# A three-helix minibinder against coatomer subunit zeta

The starting design is a 71-residue minibinder that lies across a helical patch and the neighbouring strands of coatomer subunit zeta from Chlamydomonadales. Every structure here is computed, and every verdict on binding comes from a prediction of interface quality, with nothing measured.

Target sequence: MDAGRIHCFLVSTRGGDVIYERFFDRFTELEKAEIRAAFSTASNNVRMPVNQEQDFIAPYKLTRFAFIPVADTVFYLLGSGEYDEVGLVEVLRVIIQVLKDVLGKVPSPGLMLDKYSKVALVVDEVINEGLLEAVDKEAIKKGIKGKAAWE

Starting binder: SAEQVRRVEGGLEEEHRELGEDVRRMSPEQARRRAERAAAHYQKLVETETVPGHRQAFRETKERVRRKYLN

The predicted pose of the binder on its target:
């Protein structure tokens, strides 16, 4: 059975400006542009509530992605194989919760840019080269602390 | 965008200031290990970041850490 992969993690403003992105495969610039456009199209085709973190799912070619609005941002995760819709949503929720803890408040575009290196560290701790490294919030935070806090 | 790059740069400047405050409270051995891990973290960001302005900001921050704390 194909274990699957995570292909892309992206955070944008609700207006579509990319704040943070990681592509975990060797995509061409055209393929990256197609993925970004698919994310934007899907989120523009639904009514994303402003006061709840509702999850959404959309297809992309032979894969799928999940997206979740968080205040003025939208978080996206594209995956394939065993990373089904439920799994992608669960990974996004873990990342979002760890970011809230690490950043100290609800992520916003400015906050994520102000603490950009911390955002990148969280993502790297959860996803390593397209595979999940850690999915338990406490394990993720401990791993980050070991790398950032430095005993 | 240029606005985003400036904001990322500002955040990295603040992180560097915080590093200096932390290091003053550490033994020389602990301070060196702290600086080495910070430099390694910024190097990893250089290797994975695709936005040129963000990548350059990480590179400059890494070099500043090395110059000030690691010689």
């Amino acid at each position: 059975m194909d274990a699957g992969r995570i292909h892309c993690f992206l955070v944008s403003t609700r207006g579509g400006d990319v704040i943070y992105e990681r592509f975990f495969d060797r995509f061409t610039e055209l393929e990256k542009a197609e993925i970004r456009a698919a994310f934007s199209t899907a989120s523009n085709n639904v009514r994303m509530p402003v006061n709840q973190e509702q999850d959404f799912i959309a297809p992309y070619k032979l894969t799928r992605f999940a997206f979740i609005p968080v205040a003025d941002t939208v978080f996206y995760l594209l995956g394939s194989g065993e990373y089904d819709e439920v799994g992608l949503v669960e990974v996004l929720r873990v990342i979002i919760q760890v970011l809230k803890d690490v950043l100290g408040k609800v992520p916003s575009p400015g906050l994520m840019l102000d603490k950009y290196s911390k955002v990148a560290l969280v993502v790297d701790e959860v996803i390593n080269e397209g595979l999940l490294e850690a999915v338990d919030k406490e394990a993720i935070k401990k791993g980050i602390k070991g790398k950032a806090a430095w005993e | 965008s240029a606005e985003q790059v400036r904001r990322v740069e500002g955040g990295l400047e603040e992180e560097h200031r915080e590093l200096g405050e932390d290091v003053r409270r550490m033994s020389p051995e602990q301070a060196r290990r702290r600086a080495e891990r910070a430099a390694a973290h910024y190097q990893k960001l250089v290797e994975t970041e695709t936005v040129p302005g963000h990548r350059q900001a990480f590179r400059e921050t890494k070099e500043r850490v090395r110059r000030k704390y690691l010689n």

Binder helix 1 puts Gln4, Arg7, Val8 and Glu15 on the target, with Arg7 forming a salt bridge to target Asp114. From helix 2, His41 and Leu45 cover target Ser117, while Arg34 reaches target Trp150. The binder's loop residue Glu49, with His54 and Phe58 of helix 3, gathers around target Tyr116. Each candidate changes the binder alone, and is built from and compared with the best design so far.

## The faces of helices 2 and 3

The first candidate is p.His41Phe, in helix 2, where the histidine rests against target Ser117 and Leu121. It ranks far worse, and the binder can no longer be placed with confidence. Phenylalanine keeps a ring but adds bulk and cannot hydrogen-bond, which probably suits the serine's surroundings poorly.

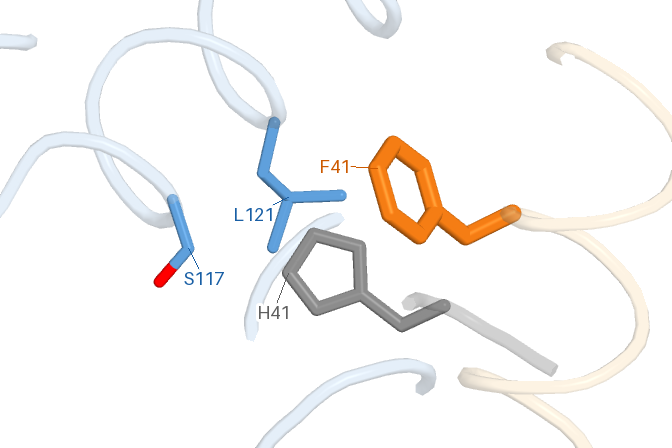
Binder p.His41Phe, superimposed, beside target Ser117 and Leu121, with the old side chain gray, the new one orange and target residues blue. Each close-up shows one of several predicted models, with close polar atoms joined by dashes; the text goes by what most predictions agree on, which may be fewer bonds.

Earlier in that helix, p.Arg34Met replaces an arginine lying against target Trp150. The change is predicted to be very harmful, leaving no reliable binding position. Methionine offers length and a greasy surface, so the likely missing piece is the charged guanidinium group, which can donate hydrogen bonds and interact favourably with aromatic rings.

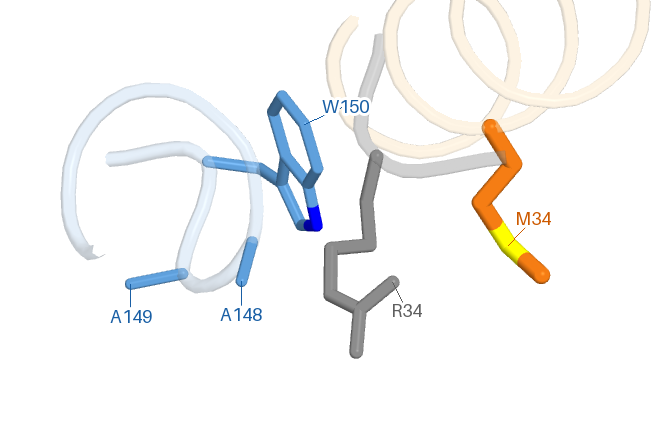
Binder p.Arg34Met, superimposed, near target Ala148, Ala149 and Trp150.

In helix 3, p.Phe58Ile swaps out a ring that touches target Tyr116 and Ser117. This candidate ranks better and becomes the best design so far. Ile58 touches only the tyrosine, and binder Arg7 loses some packing against target Asp114. Reduced contact doesn't explain a gain, though a smaller hydrophobic residue may let the helices settle more comfortably.

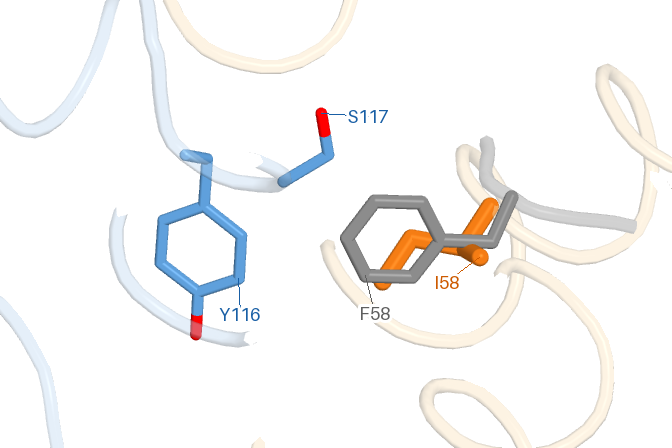
Binder p.Phe58Ile with target Tyr116 and Ser117.

Back in helix 2, p.Tyr42Leu replaces a tyrosine that leans on target Ala149. It ranks worse and is dropped. Leu42 makes no lasting contact with the target, suggesting that it lacks the reach or the broad surface of the ring.

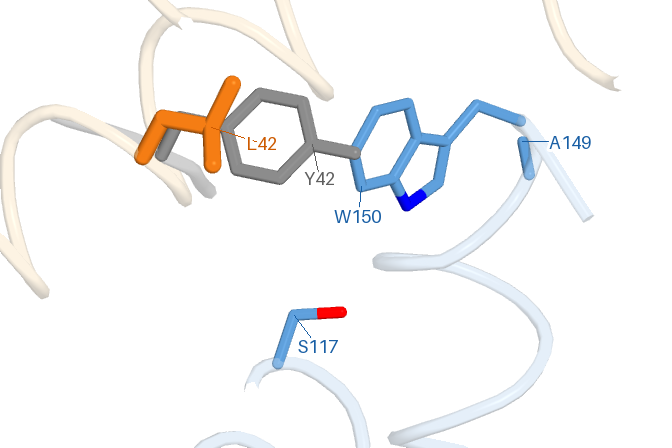
Binder p.Tyr42Leu near target Ser117, Ala149 and Trp150.

## Helix 1 and the rim of the interface

The change p.Glu14Gln removes a charge from helix 1, at a residue that only grazes target Lys115. The ranking hardly moves, and the change is not kept. Gln14 has no persistent target contact, so any attraction between the glutamate and the lysine seems to matter little.

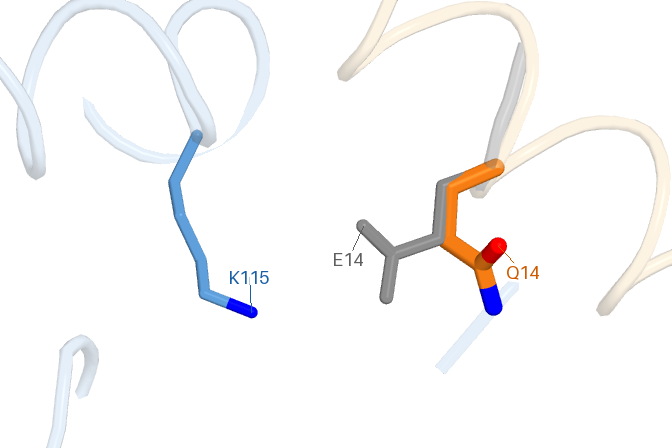
Binder p.Glu14Gln beside target Lys115.

Next come p.Gln4Met and p.Glu9Ala in helix 1, together with p.Glu60Asp and p.Glu63Asp in helix 3. Gln4 hydrogen-bonds to the backbone of target Val18 and touches target Leu113, while the glutamates have no regular partner on the target. The combination is predicted to be helpful, and all four changes carry forward.

Met4 gives up the hydrogen bond but stays against the leucine, and binder Arg7 regains its packing on target Asp114. The other three new residues remain out of contact. Methionine beside leucine is a sensible hydrophobic match, but this candidate cannot show which change deserves credit.

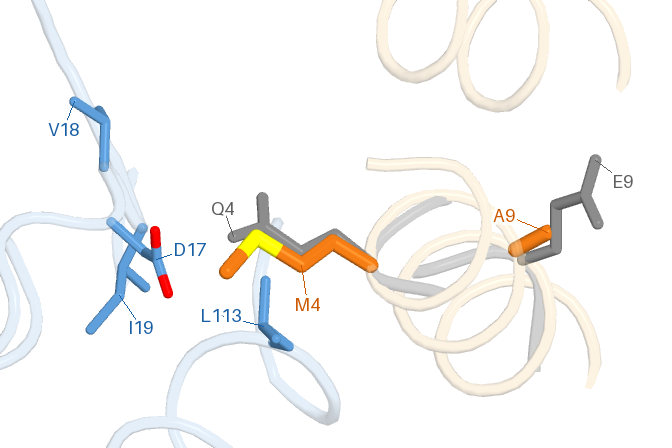
Binder p.Gln4Met and p.Glu9Ala, with target Asp17, Val18, Ile19 and Leu113.

With p.Ala38Ile, a larger side chain replaces a helix 2 alanine that at this stage has no consistent target contact. It is predicted to be harmless, without any clear gain, so alanine stays. Ile38 does reach target Ala148: there appears to be room here, but filling it brings little.

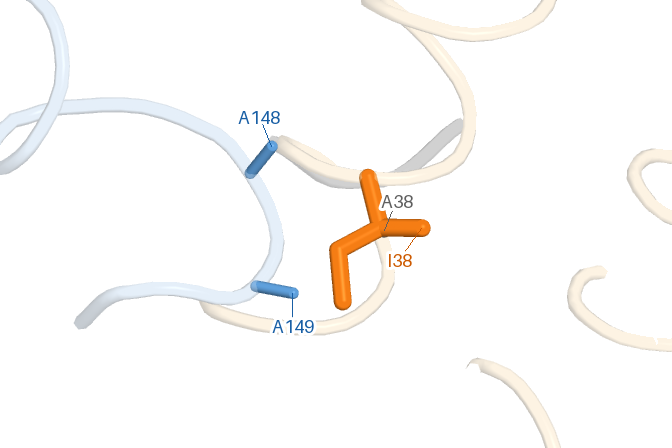
Binder p.Ala38Ile near target Ala148 and Ala149.

Another candidate combines p.Arg7Phe in helix 1 with p.Tyr42Asn, p.Leu45Pro and p.Thr48Ser in helix 2. Arg7 lies along target Gly110 and Leu113 and pairs with target Asp114. Tyr42 now just brushes target Ser117, Leu45 covers target Ser117 and Ala120, and Thr48 meets target Arg22.

The result ranks far worse, with no trustworthy placement. Losing the salt bridge and putting proline inside a helix are both plausible causes, though neither is tested alone.

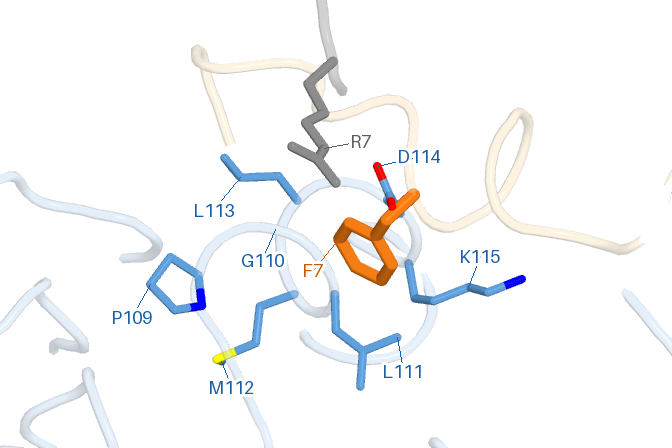
Binder p.Arg7Phe, superimposed, along the target stretch from Pro109 to Lys115.

In helix 1, p.Glu15Trp replaces a glutamate that hydrogen-bonds to target Ser117 and touches target Trp150. The prediction is that it is very harmful. Trp15 contacts target Ala149 instead of either partner. A large ring is probably a poor substitute for a carboxylate that accepts a hydrogen bond from the serine.

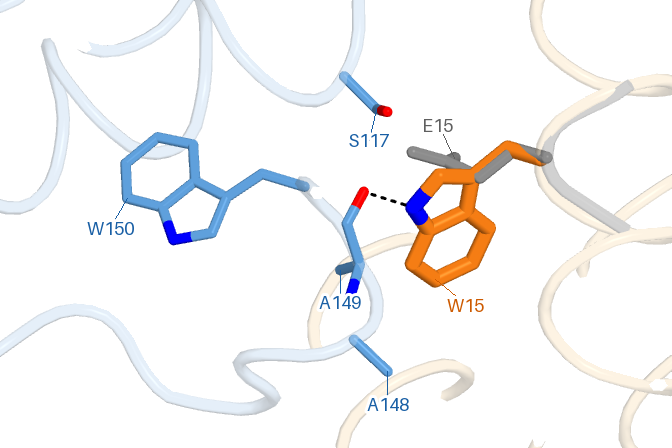
Binder p.Glu15Trp among target Ser117, Ala148, Ala149 and Trp150.

## Where the binder meets the target's strands

The change p.Thr50Arg falls in the loop between helices 2 and 3, where threonine hydrogen-bonds to target Glu21. It ranks much worse, and the model finds no dependable arrangement of the complex. An arginine near a glutamate looks attractive on paper, but the spacing may call for a short hydroxyl-bearing side chain, and target Lys32 is a possible source of repulsion.

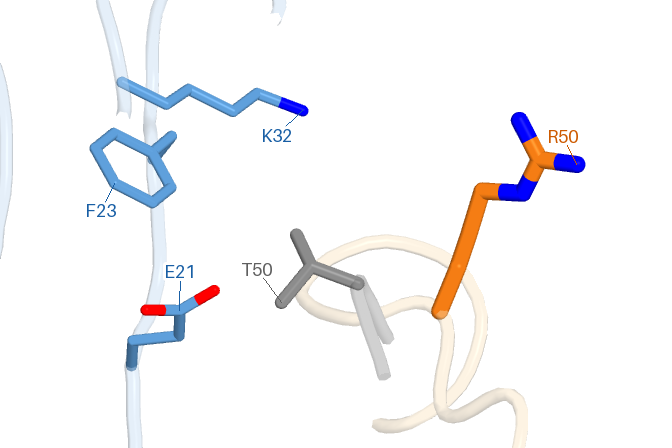
Binder p.Thr50Arg, superimposed, near target Glu21, Phe23 and Lys32.

Nearby in helix 3, p.His54Arg replaces a histidine that both touches and hydrogen-bonds to target Tyr116. This candidate ranks better and takes over as the best design so far. Arg54 keeps those interactions and adds hydrogen bonds to the backbone of target Val18 and Ile19, while binder Thr50 now also nestles against target Glu21. The likely advantage is reach: arginine can lie along the tyrosine and still deliver its donor groups to backbone carbonyls at the strand's edge.

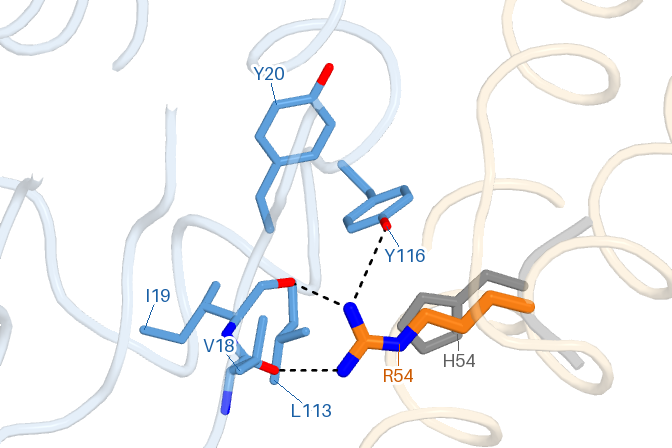
Binder p.His54Arg with target Val18, Ile19, Tyr20, Leu113 and Tyr116.

## Across the helical face

One candidate brings together p.Met4Asp, p.Leu19Met and p.Asp22His in helix 1 with p.Arg34Lys in helix 2. Met4 touches target Asp17 and Leu113, Leu19 rests on target Trp150, and Asp22 skims the target's tail from Ala149 to Glu151. Arg34 now lies along that tail, hydrogen-bonding to the backbone of Ala149 and Trp150.

The set ranks far worse, and the binder moves to a different position. There, Lys34 pairs with target Glu85, Met19 sits among target residues including Tyr60 and Phe65, His22 meets target Pro59, and Asp4 lands near the like charge of target Asp2. Disturbing the grip on the tail and placing an acid beside target Asp17 could each have disfavoured the original site.

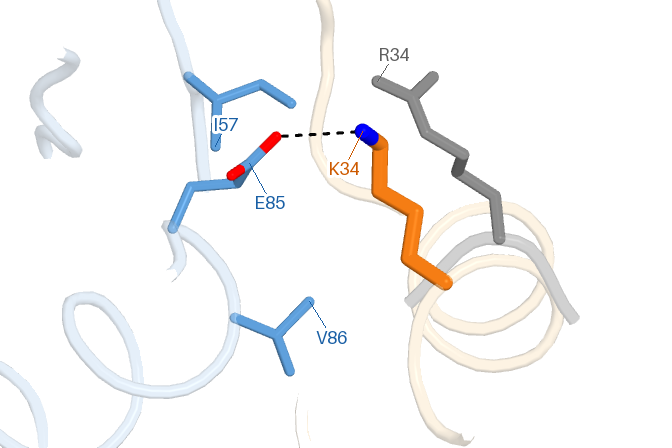
Binder p.Arg34Lys, with the two binders superimposed, near target Ile57, Glu85 and Val86.

On its own, p.Met4Phe puts a ring where methionine contacts target Asp17 and Leu113. It ranks about level, so Met4 remains. Phe4 keeps both neighbours and adds target Val18, suggesting that this spot accepts a larger hydrophobic group without rewarding it.

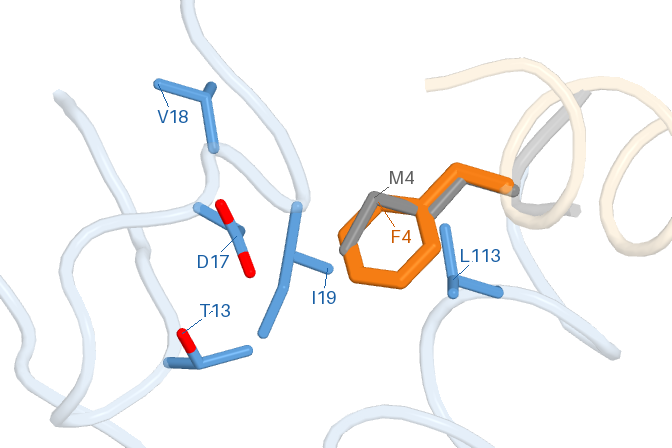
Binder p.Met4Phe with target Thr13, Asp17, Val18, Ile19 and Leu113.

The change p.Tyr42Lys revisits the helix 2 tyrosine, which has only a glancing contact with target Ser117. It is predicted to be strongly harmful, and the binder's placement becomes uncertain. So light a contact doesn't explain this. Since leucine also ranks worse here, the ring may help support the binder's own structure.

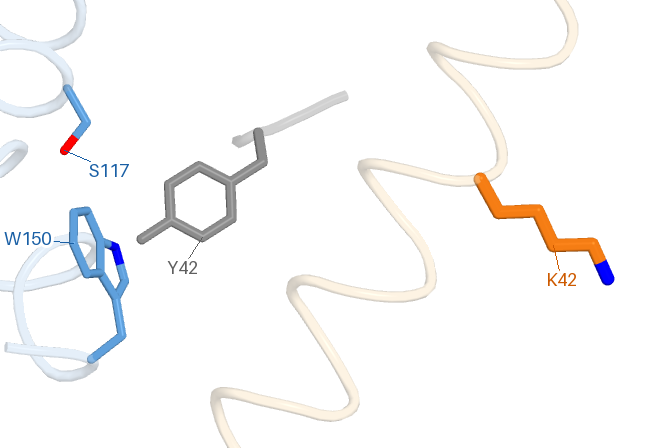
Binder p.Tyr42Lys, superimposed, near target Ser117 and Trp150.

Changes in all three helices come together in p.Met4Ile, p.Ala38Ile, p.Thr48Ile and p.Arg54Glu. Beforehand, Met4 touches target Asp17 and Leu113, Ala38 now meets target Trp150, Thr48 meets target Arg22, and Arg54 bonds to target Tyr116 and the backbone of Val18 and Ile19.

This candidate ranks far worse and yields no convincing complex. Isoleucine at 38 is harmless alone in an earlier background. Glu54 is a natural suspect, since it cannot donate arginine's hydrogen bonds, but the effects are not separated.

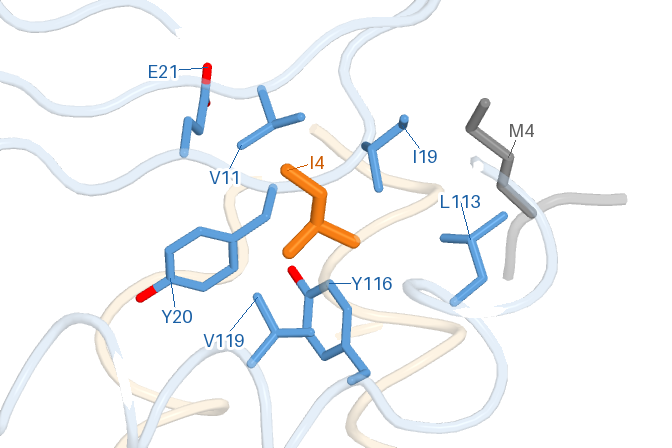
Binder p.Met4Ile, superimposed, with target residues including Ile19, Leu113 and Tyr116.

In helix 1, p.Gly11Arg adds a long side chain where glycine makes only faint contact with target Asp114. The candidate ranks much worse. Arg11 touches that aspartate and hydrogen-bonds to its backbone, but also approaches the positive charge of target Lys115.

The surrounding contacts shift too. Binder Met4, His41 and Leu45 gain interactions, while Arg7 loses packing against target Asp114, Val8 leaves target Leu113, and Arg34 loses its backbone bond to target Trp150. Crowding and repulsion probably outweigh what is added.

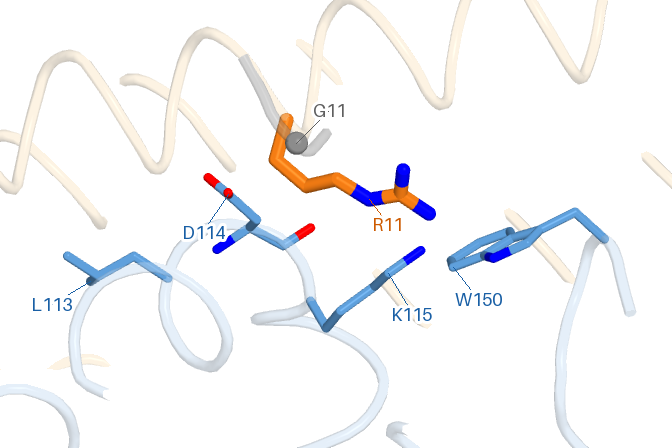
Binder p.Gly11Arg beside target Leu113, Asp114, Lys115 and Trp150.

The changes p.Glu15Arg, p.Met26Ile, p.Leu45Phe and p.Arg54Lys are then tried together. Glu15 engages target Ser117 and Trp150, Met26 sits in a loop without regular target contact, Leu45 covers target Ser117 and Ala120, and Arg54 links target Tyr116 to the backbone of Val18 and Ile19.

The group is predicted to be very harmful, with no well-defined position for the binder. Charge reversal near target Lys118, extra bulk at 45 and the lost guanidinium at 54 could all contribute.

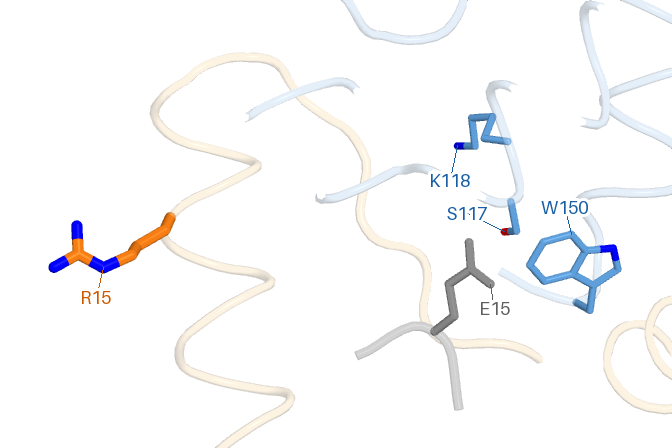
Binder p.Glu15Arg, superimposed, near target Ser117, Lys118 and Trp150.

Another set is p.Arg7Leu, p.Glu15Tyr, p.Asp22Ser and p.Leu45Met. It replaces the salt-bridge partner of target Asp114, the hydrogen-bond partner of target Ser117, a marginal contact with the target's tail, and the leucine over target Ser117 and Ala120. It ranks far worse. The binder sits differently, and none of the new residues holds a target contact. Removing the polar anchors at 7 and 15 together is a plausible, unproven explanation.

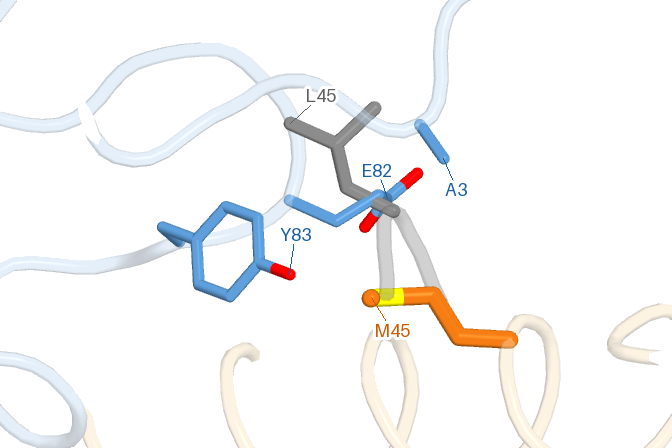
Binder p.Leu45Met, with the two binders superimposed, near target Ala3, Glu82 and Tyr83.

## What the target wants

The best design overall carries p.Gln4Met, p.Glu9Ala, p.His54Arg, p.Phe58Ile, p.Glu60Asp and p.Glu63Asp. It ranks far better than the start and has a confidently predicted interface.

Final binder: SAEMVRRVAGGLEEEHRELGEDVRRMSPEQARRRAERAAAHYQKLVETETVPGRRQAIRDTKDRVRRKYLN

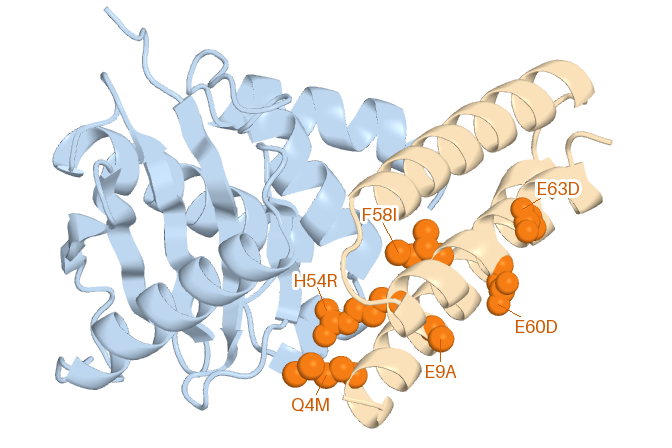
The final complex, with the target pale blue, the binder pale orange and side chains that differ from the start as orange spheres.

Around target Ser117, the predictions favour the polar Glu15 and His41, with Leu45 alongside. At target Tyr116 they favour a long hydrogen-bond donor, Arg54, accompanied by Glu49, and they prefer isoleucine to phenylalanine at 58. The target's Trp150 tail suits Arg34, flanked by Leu19 and Ala38, while target Glu21 suits the short, polar Thr50. Target Leu113 accepts hydrophobic residues at binder positions 4 and 8. Salt bridges from Arg7 to target Asp114 and from Lys44 to target Asp124 complete the modelled interface, though neither is tested alone.

The predictions favour keeping binder Gly11 small and Tyr42 a tyrosine. They argue against long positive side chains at 11 and 50, and against trading the polar groups at 15, 34 and 41 for hydrophobic bulk.